# Reviewing nanobody edits against a DUF4406 domain-containing protein

Target, a DUF4406 domain-containing protein: MKIYLSGPISGIENYKENFAAAEREAREKLSDWEPEIFNPANIILPKDATHEDYMKICMQKLADCDTIYMLNGWQESRGACREYGYALGRQMAIFHQPKPEKDKTFAERVMDKLKRIYEEDSK

Starting binder, a 114-residue nanobody: QVQLQESGGGLVQAGGSLRLSCAASGSIYNISAMGWYRQAPGKQREFVAISLIRTTYYAGSVKGRFTISRDNAKNTVYLQMNSLEPEDTAVYYCNVYQYSDYYWGQGTQVTVSA

Backbone model:
């Protein structure tokens, strides 16, 4: 399973940590399917490389993937929205990062607890 | 939100075949993956097969014997199980991944006799 991580980079001070956390999360959640994860935050380019050079490399890697993993906040990123549109057009599998616990409503938190109880053995 | 209904389980002799079905209903908008897991008595639930949009993956123990397929118009996943062995005896669970959540069926029993 070849996975491309997609999310906000521009204007985000801790974007590398966000992508690293998403990589660990996707590897754990999708572990049964032997994930191969491409993390675009880890690309190293020459000092004189342009933003266009970066985007070209990312699009080539995205084209090799069968799955895209959308980080929280991707809707606010032009780059991530572009990648999402590509994934739709290529009929890639689209997975989403879970909402952070602090941003969940009370109802969502209750439903998440019930799902966890239901997935564990009954007493 | 998403309800899953499995069918097609039963008793079969070794070397036989069964076809499992699982229909998803409820709040469906973008199913990323549909698949099958199984749990034998006294064992942990284990992966069997998963269908993405264009690609499929199998556990090594079932590869070449089992085939997963989807009917997206019906939100239904199938598992064709051929060359069944007694070790395939388990409760088979359908699962669906939509957005960031997994959904699970109640399971269907498959029993393979020697």
């Amino acid at each position: 399973m070849k996975i491309y991580l997609s999310g906000p980079i521009s204007g985000i001070e801790n974007y590398k940590e966000n992508f690293a956390a998403a990589e660990r999360e996707a590897r754990e959640k999708l572990s049964d399917w032997e994930p191969e994860i491409f993390n675009p935050a880890n690309i190293i380019l020459p000092k004189d490389a342009t933003h266009e050079d970066y985007m070209k490399i990312c699009m080539q890697k995205l084209a090799d993937c069968d799955t895209i993993y959308m980080l929280n906040g991707w809707q606010e990123s032009r780059g991530a929205c572009r990648e999402y549109g590509y994934a739709l057009g290529r009929q890639m599998a689209i997975f989403h990062q879970p909402k952070p616990e602090k941003d969940k409503t009370f109802a969502e938190r209750v439903m998440d607890k019930l799902k966890r109880i239901y997935e564990e053995d009954s007493k | 939100q998403v309800q899953l209904q499995e069918s097609g389980g039963g008793l079969v002799q070794a070397g036989g075949s069964l076809r499992l079905s699982c229909a998803a209903s409820g709040s469906i908008y973008n199913i990323s993956a549909m698949g099958w897991y199984r749990q034998a008595p006294g064992k942990q639930r284990e992966f069997v097969a998963i269908s993405l949009i264009r690609t499929t993956y199998y556990a090594g123990s079932v590869k070449g014997r089992f085939t997963i397929s989807r009917d997206n118009a019906k939100n239904t996943v199938y598992l064709q199980m051929n060359s069944l062995e007694p070790e395939d005896t388990a409760v088979y669970y359908c699962n669906v991944y939509q957005y960031s959540d997994y959904y699970w069926g109640q399971g269907t029993q498959v029993t393979v006799s020697a």

The site centred on the target strand from Ala93 to His96 and the adjoining Arg90, Gln91 and Met92, extending to Met1, Lys29, Asp32, Trp33 and Asp66. The nanobody met it with all three binding loops (CDR1 to CDR3) and part of its framework. Numbering is sequential along each chain and follows no antibody scheme. All structures and binding outcomes were computed, and none was measured.

## Trial 1: Ser100 to Ala

Predicted affinity after Ser100 to Ala was essentially unchanged. In CDR3, alanine kept serine's backbone hydrogen bond to target Lys29 and its contacts with His96 and Pro98, suggesting that the hydroxyl was dispensable. The starting design remained the current lead.

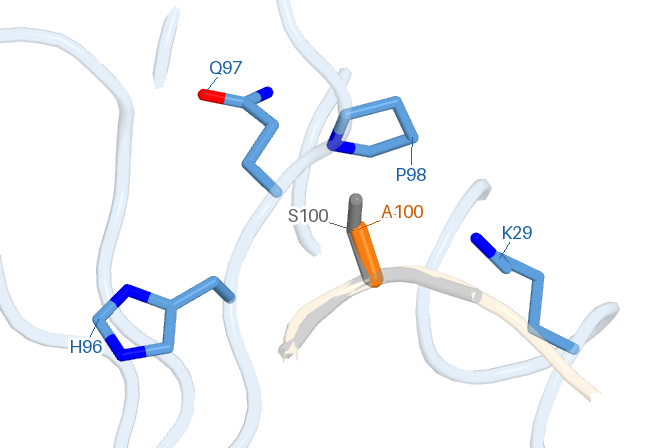
Ser100 to Ala, with the old side chain gray, the new one orange, and target Lys29, His96, Gln97 and Pro98 blue. In every panel, a dashed line is a polar contact in that particular model; the text goes by what most predictions agree on, which may be fewer bonds.

## Trial 2: Ser100 to Gly

Judged against the current lead, Ser100 to Gly diminished predicted binding and was dropped. Glycine held no consistent contact with the target. Binder Tyr97 gained a hydrogen bond to the target's His96 backbone, but binder Ser32 left target Phe95, and binder Ile53 left target Met92 and Ala93.

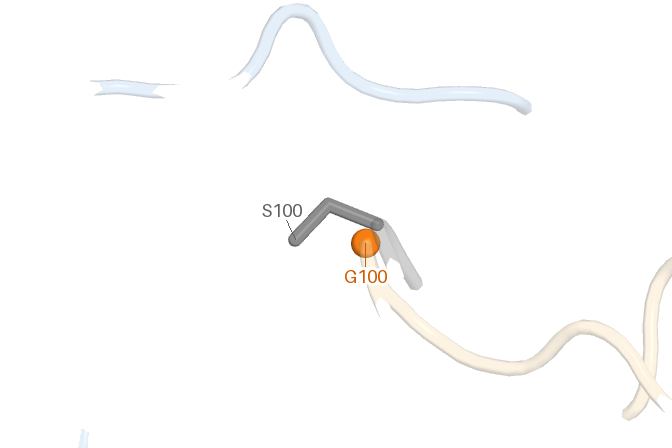
Ser100 to Gly, with the old binder overlaid on the new pose.

## Trial 3: Ser32 to Arg

Binding was modelled for Ser32 to Arg, which hurt it badly and was rejected. This CDR1 serine had hydrogen-bonded to the target's Ile94 backbone and rested against Phe95. With arginine, the binder could not be placed reliably, perhaps because the long, charged side chain lacked room.

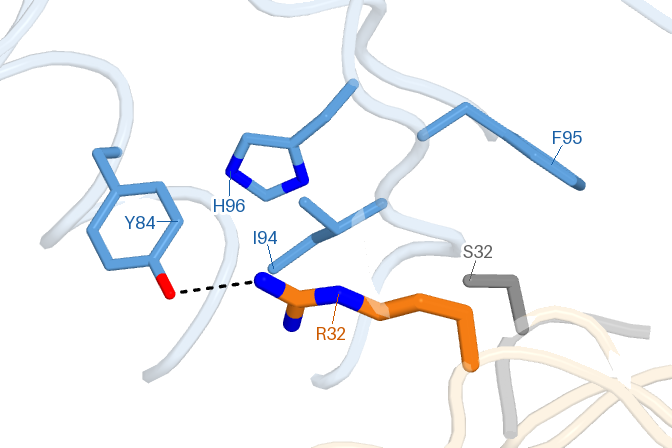
Ser32 to Arg beside target Tyr84, Ile94, Phe95 and His96.

## Trial 4: Tyr97 to Pro

Once Tyr97 to Pro was introduced, the predicted interaction weakened. The CDR3 tyrosine had hydrogen-bonded to target Lys29 and lain against both Lys29 and Phe95. Proline touched target Trp33 and Phe95 but lost Lys29, while binder Ile53 lost target Met92 and Ala93. Tyrosine stayed.

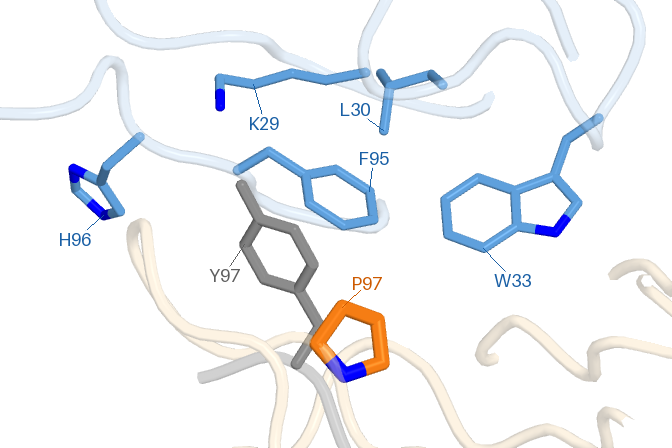
Tyr97 to Pro among target Lys29, Leu30, Trp33, Phe95 and His96.

## Trial 5: Tyr97 to Ser

Computed affinity after Tyr97 to Ser was reduced. Serine kept only target Phe95, the binder shifted, and its Ser100 lost the backbone hydrogen bond to target Lys29. Both replacements suggested that tyrosine's reach to Lys29 mattered, and it was retained.

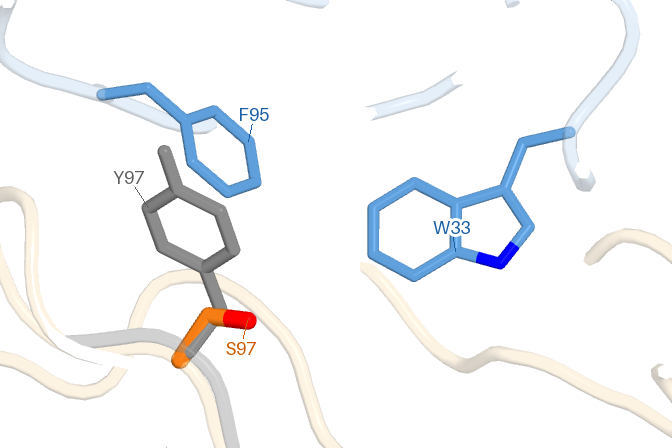
Tyr97 to Ser near target Trp33 and Phe95, with the old binder overlaid on the new pose.

## Trial 6: Tyr102 to Ile

Against the current lead, Tyr102 to Ile made little difference to predicted binding and was not adopted. This CDR3 tyrosine had hydrogen-bonded to the target's Lys29 backbone and touched Trp33, whereas isoleucine simply leaned on Lys29. That contact may have offset the losses.

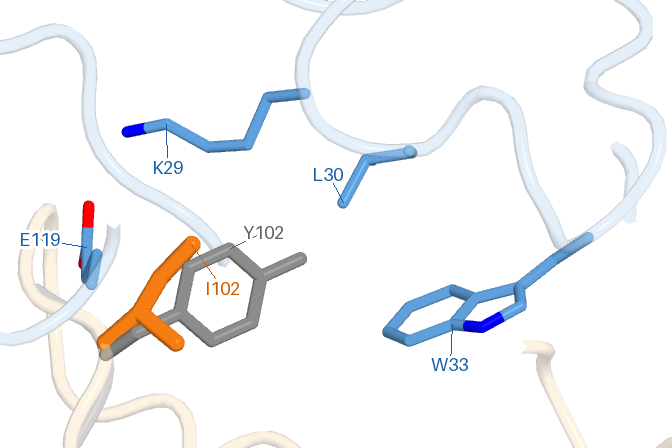
Tyr102 to Ile with target Lys29, Leu30, Trp33 and Glu119.

## Trial 7: Ser32 to Asp

Binding was computed for Ser32 to Asp, which hurt it severely and was discarded. No dependable binding arrangement emerged. Aspartate is larger than serine and costly to strip of water, so it plausibly fitted poorly against target Ile94 and Phe95.

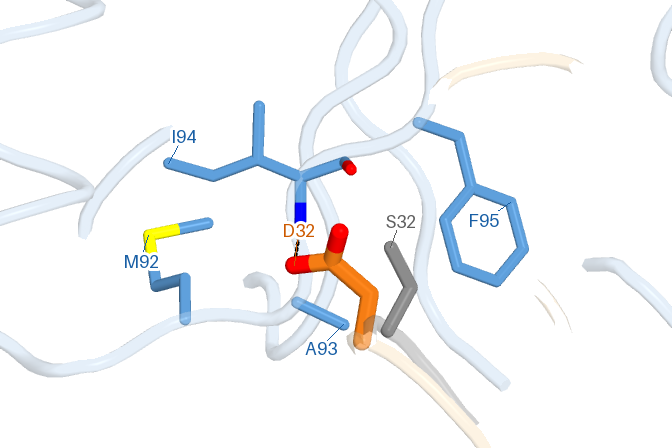
Ser32 to Asp beside target Met92, Ala93, Ile94 and Phe95.

## Trial 8: Ser32 to Ala

Once Ser32 to Ala was introduced, the modelled interaction strengthened, and this design became the current lead. Alanine gave up the hydrogen bond to target Ile94 but stayed against Phe95, whose ring may suit a methyl group better than a hydroxyl.

Elsewhere, binder Ala33 met target Trp33 and binder Tyr97 met target Leu30, while binder Ile53 lost target Met92. Binder Arg54 moved its hydrogen bond from the target's Arg90 backbone to Gln91, away from the like charge. These adjustments may have contributed.

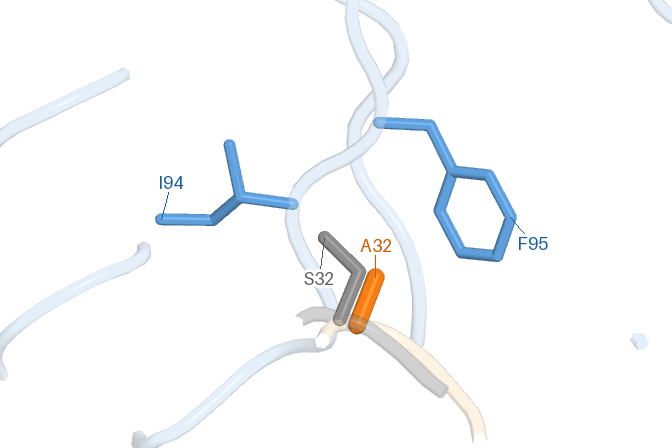
Ser32 to Ala beside target Ile94 and Phe95.

## Trial 9: Ala33 to Ser

Expected affinity after Ala33 to Ser was lower, so alanine stayed. Its methyl group in CDR1 had sat against target Trp33, whereas serine only grazed Trp33 and Phe95. A polar hydroxyl probably matched this aromatic patch less well.

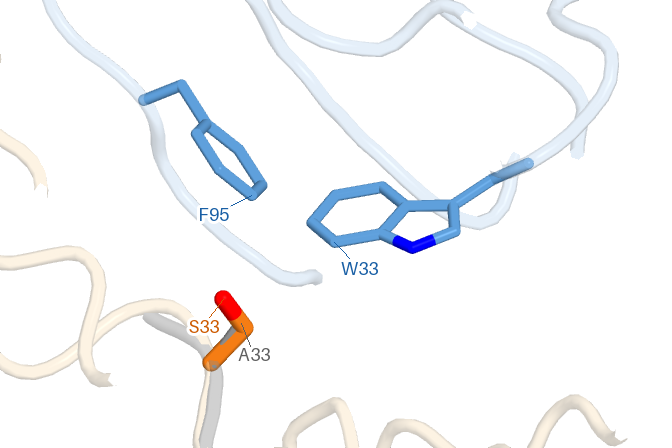
Ala33 to Ser near target Trp33 and Phe95, with the old binder overlaid.

## Trial 10: Ser100 to Gly, with Ala32 present

Compared with the current lead, Ser100 to Gly greatly diminished predicted binding and was rejected. Glycine kept the backbone hydrogen bond to target Lys29 but lost Pro98. Hydrogen bonds also disappeared between binder Tyr37 and target Trp33, and between the backbones of binder Tyr99 and target His96. Since alanine had been tolerated earlier, a small side chain may be enough to steady this loop.

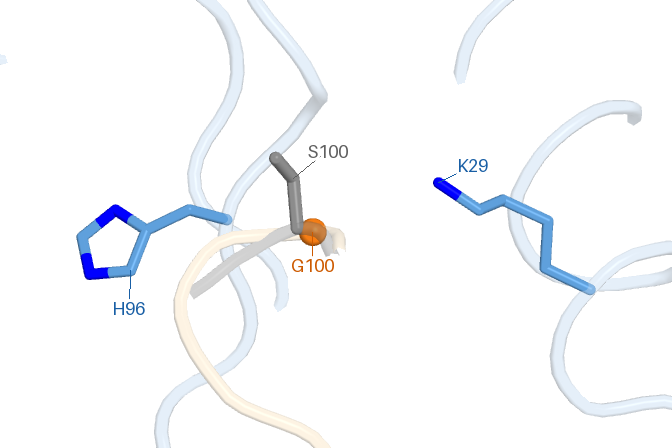
Ser100 to Gly near target Lys29 and His96, with the old binder overlaid.

## Trial 11: Ala32 to Leu

Binding was modelled for Ala32 to Leu, which hurt it sharply and was dropped. Alanine had fitted against target Phe95, but leucine yielded no trustworthy placement of the binder. Taken with arginine and aspartate, this uncharged replacement pointed to a size limit.

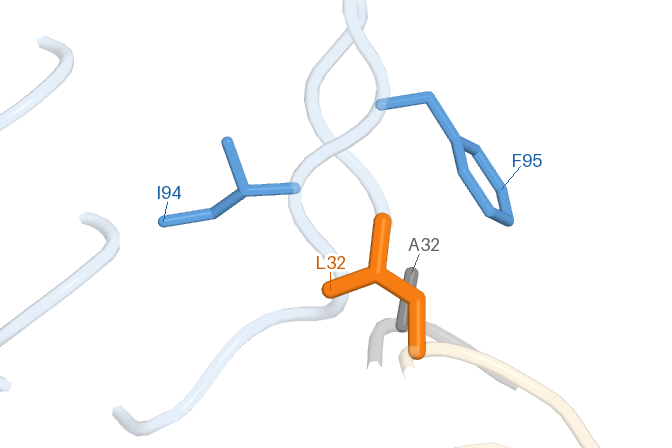
Ala32 to Leu beside target Ile94 and Phe95.

## Trial 12: Ile53 to Pro

With Ile53 to Pro in place, the predicted interaction strengthened, and the edit joined Ala32 in the current lead. In CDR2, proline kept isoleucine's contacts with target Gln91 and Ala93 and recovered Met92. Its rigid ring may have shaped the loop to this stretch. Binder Arg54 switched its hydrogen bond from target Gln91 back to the Arg90 backbone, near the like charge again.

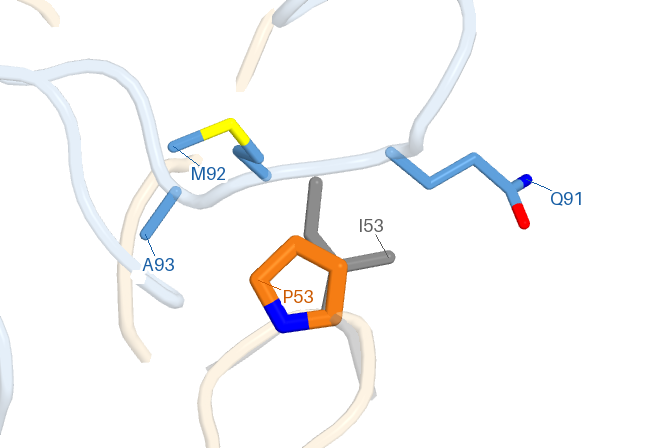
Ile53 to Pro near target Gln91, Met92 and Ala93, with the old binder overlaid.

## Trial 13: Pro53 to Leu

Predicted affinity after Pro53 to Leu was reduced, and proline stayed. Leucine touched target Gln91 but lost Met92 and Ala93, consistent with a longer, more flexible residue fitting less closely. Binder Thr55 gained contact with target Asp66, while binder Tyr102 stopped resting against target Lys29.

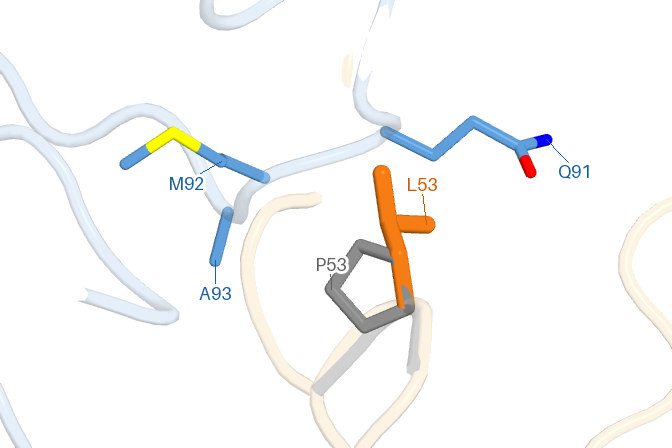
Pro53 to Leu near target Gln91, Met92 and Ala93, with the old binder overlaid.

## Trial 14: Leu52 to Phe

Judged against the current lead, Leu52 to Phe gave far weaker predicted binding and was rejected. The CDR2 leucine had touched target Met1, Asp66 and Ala93, and phenylalanine exchanged Asp66 for Trp33 and Phe95. Binder Tyr37 lost its packing with target Asp32 and its hydrogen bond to Trp33, and binder Pro53 lost target Gln91. The bulky ring may have gained its contacts at the expense of the surrounding fit.

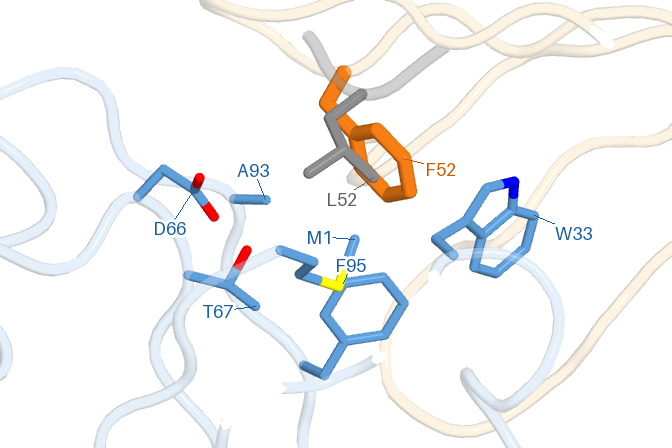
Leu52 to Phe among target Met1, Trp33, Asp66, Thr67, Ala93 and Phe95.

## Trial 15: Arg54 to Gln

Binding was computed for Arg54 to Gln, which neither helped nor hurt appreciably and was not kept. In CDR2, glutamine removed the positive charge near target Arg90 and hydrogen-bonded to Gln91 instead of the Arg90 backbone. Either the repulsion was minor or the changes cancelled out.

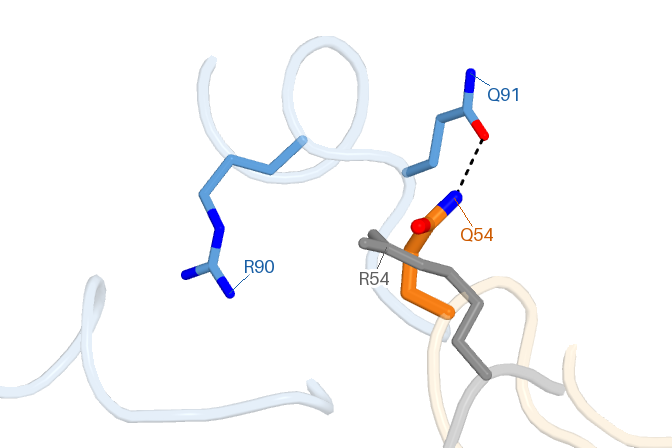
Arg54 to Gln beside target Arg90 and Gln91.

## Trial 16: Tyr99 to His

Once Tyr99 to His was introduced, the modelled interaction persisted much as before, and tyrosine stayed. Both CDR3 residues lay against target His96 and formed a backbone-to-backbone hydrogen bond with it. Such a bond needs no particular side chain, which may explain the tolerance.

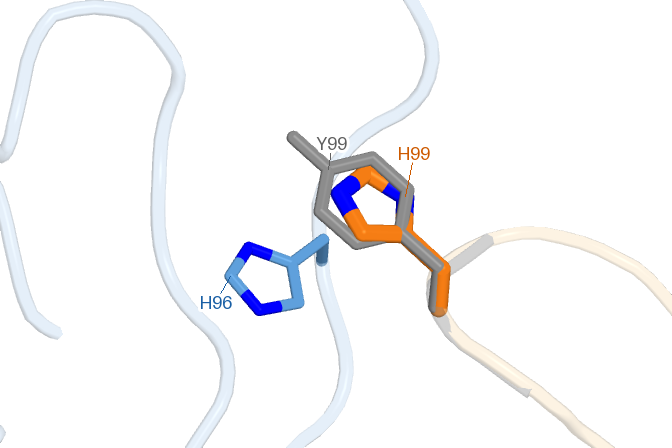
Tyr99 to His beside target His96, with the old binder overlaid.

## Trial 17: Thr55 to Asn

Expected affinity after Thr55 to Asn was about the same, and the edit was not carried forward. The CDR2 threonine had only brushed target Asp66, while asparagine rested against it and added a hydrogen bond. The contacts did not explain why this brought no gain.

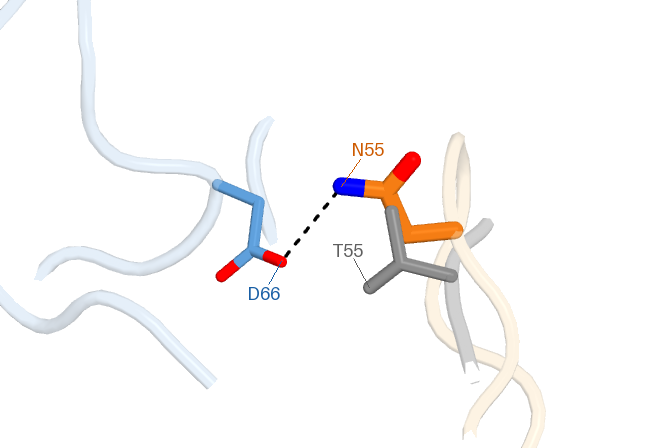
Thr55 to Asn beside target Asp66.

## Trial 18: Ala32 to Ser

Relative to the current lead, Ala32 to Ser diminished predicted binding, so alanine remained. Serine restored the hydrogen bond to the target's Ile94 backbone and kept contact with Phe95. Alanine was thus preferred with either isoleucine or proline at binder position 53, perhaps because that bond did not repay the cost of burying a hydroxyl.

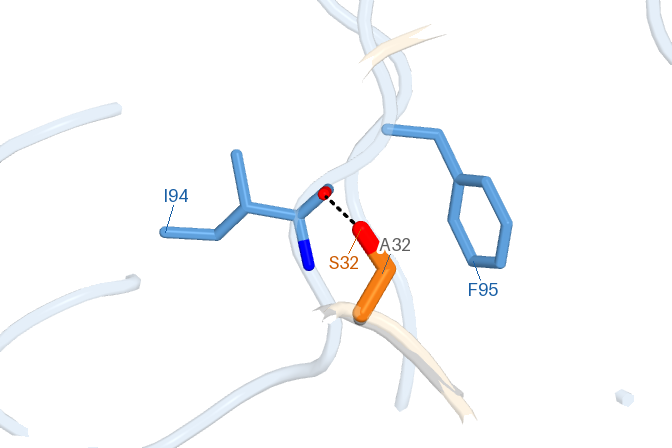
Ala32 to Ser beside target Ile94 and Phe95, with the old binder overlaid.

## Ser32 to Ala with Ile53 to Pro

The best design overall carried Ser32 to Ala and Ile53 to Pro. It was predicted to bind far better than the start, with a confidently modelled interface.

Final sequence: QVQLQESGGGLVQAGGSLRLSCAASGSIYNIAAMGWYRQAPGKQREFVAISLPRTTYYAGSVKGRFTISRDNAKNTVYLQMNSLEPEDTAVYYCNVYQYSDYYWGQGTQVTVSA

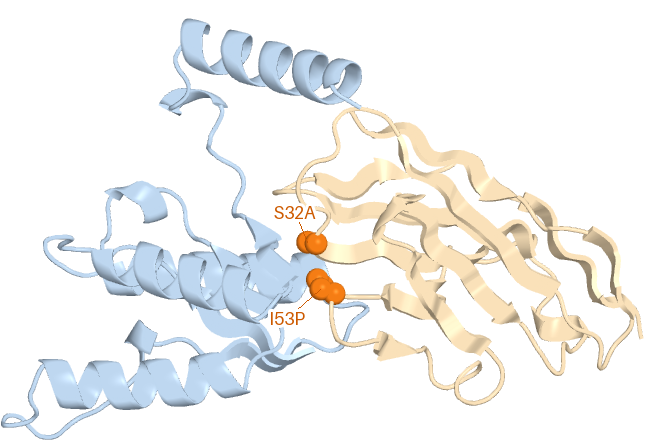
The whole final complex, with the target pale blue, the binder pale orange and the changed side chains, Ala32 and Pro53, as orange spheres.

## What this target wants from a binder

The predictions favored small, nonpolar alanines at binder positions 32 and 33, facing target Phe95 and Trp33. In CDR2 they favored leucine at 52 and proline at 53, the latter lying along target Gln91 to Ala93. In CDR3 they favored tyrosine at 97, spanning target Lys29 and Phe95, and serine or alanine at 100. Binder Tyr37, Phe47, Ile50 and Tyr57 also lined the interface but were never varied, while positions 54, 55, 99 and 102 each tolerated the one replacement tried.

The predictions argued against larger or charged residues at binder position 32, serine at 32 or 33, phenylalanine at 52, leucine at 53, short side chains at 97 and glycine at 100. Overall, they appeared to reward close fit more than added hydrogen bonds or bulk.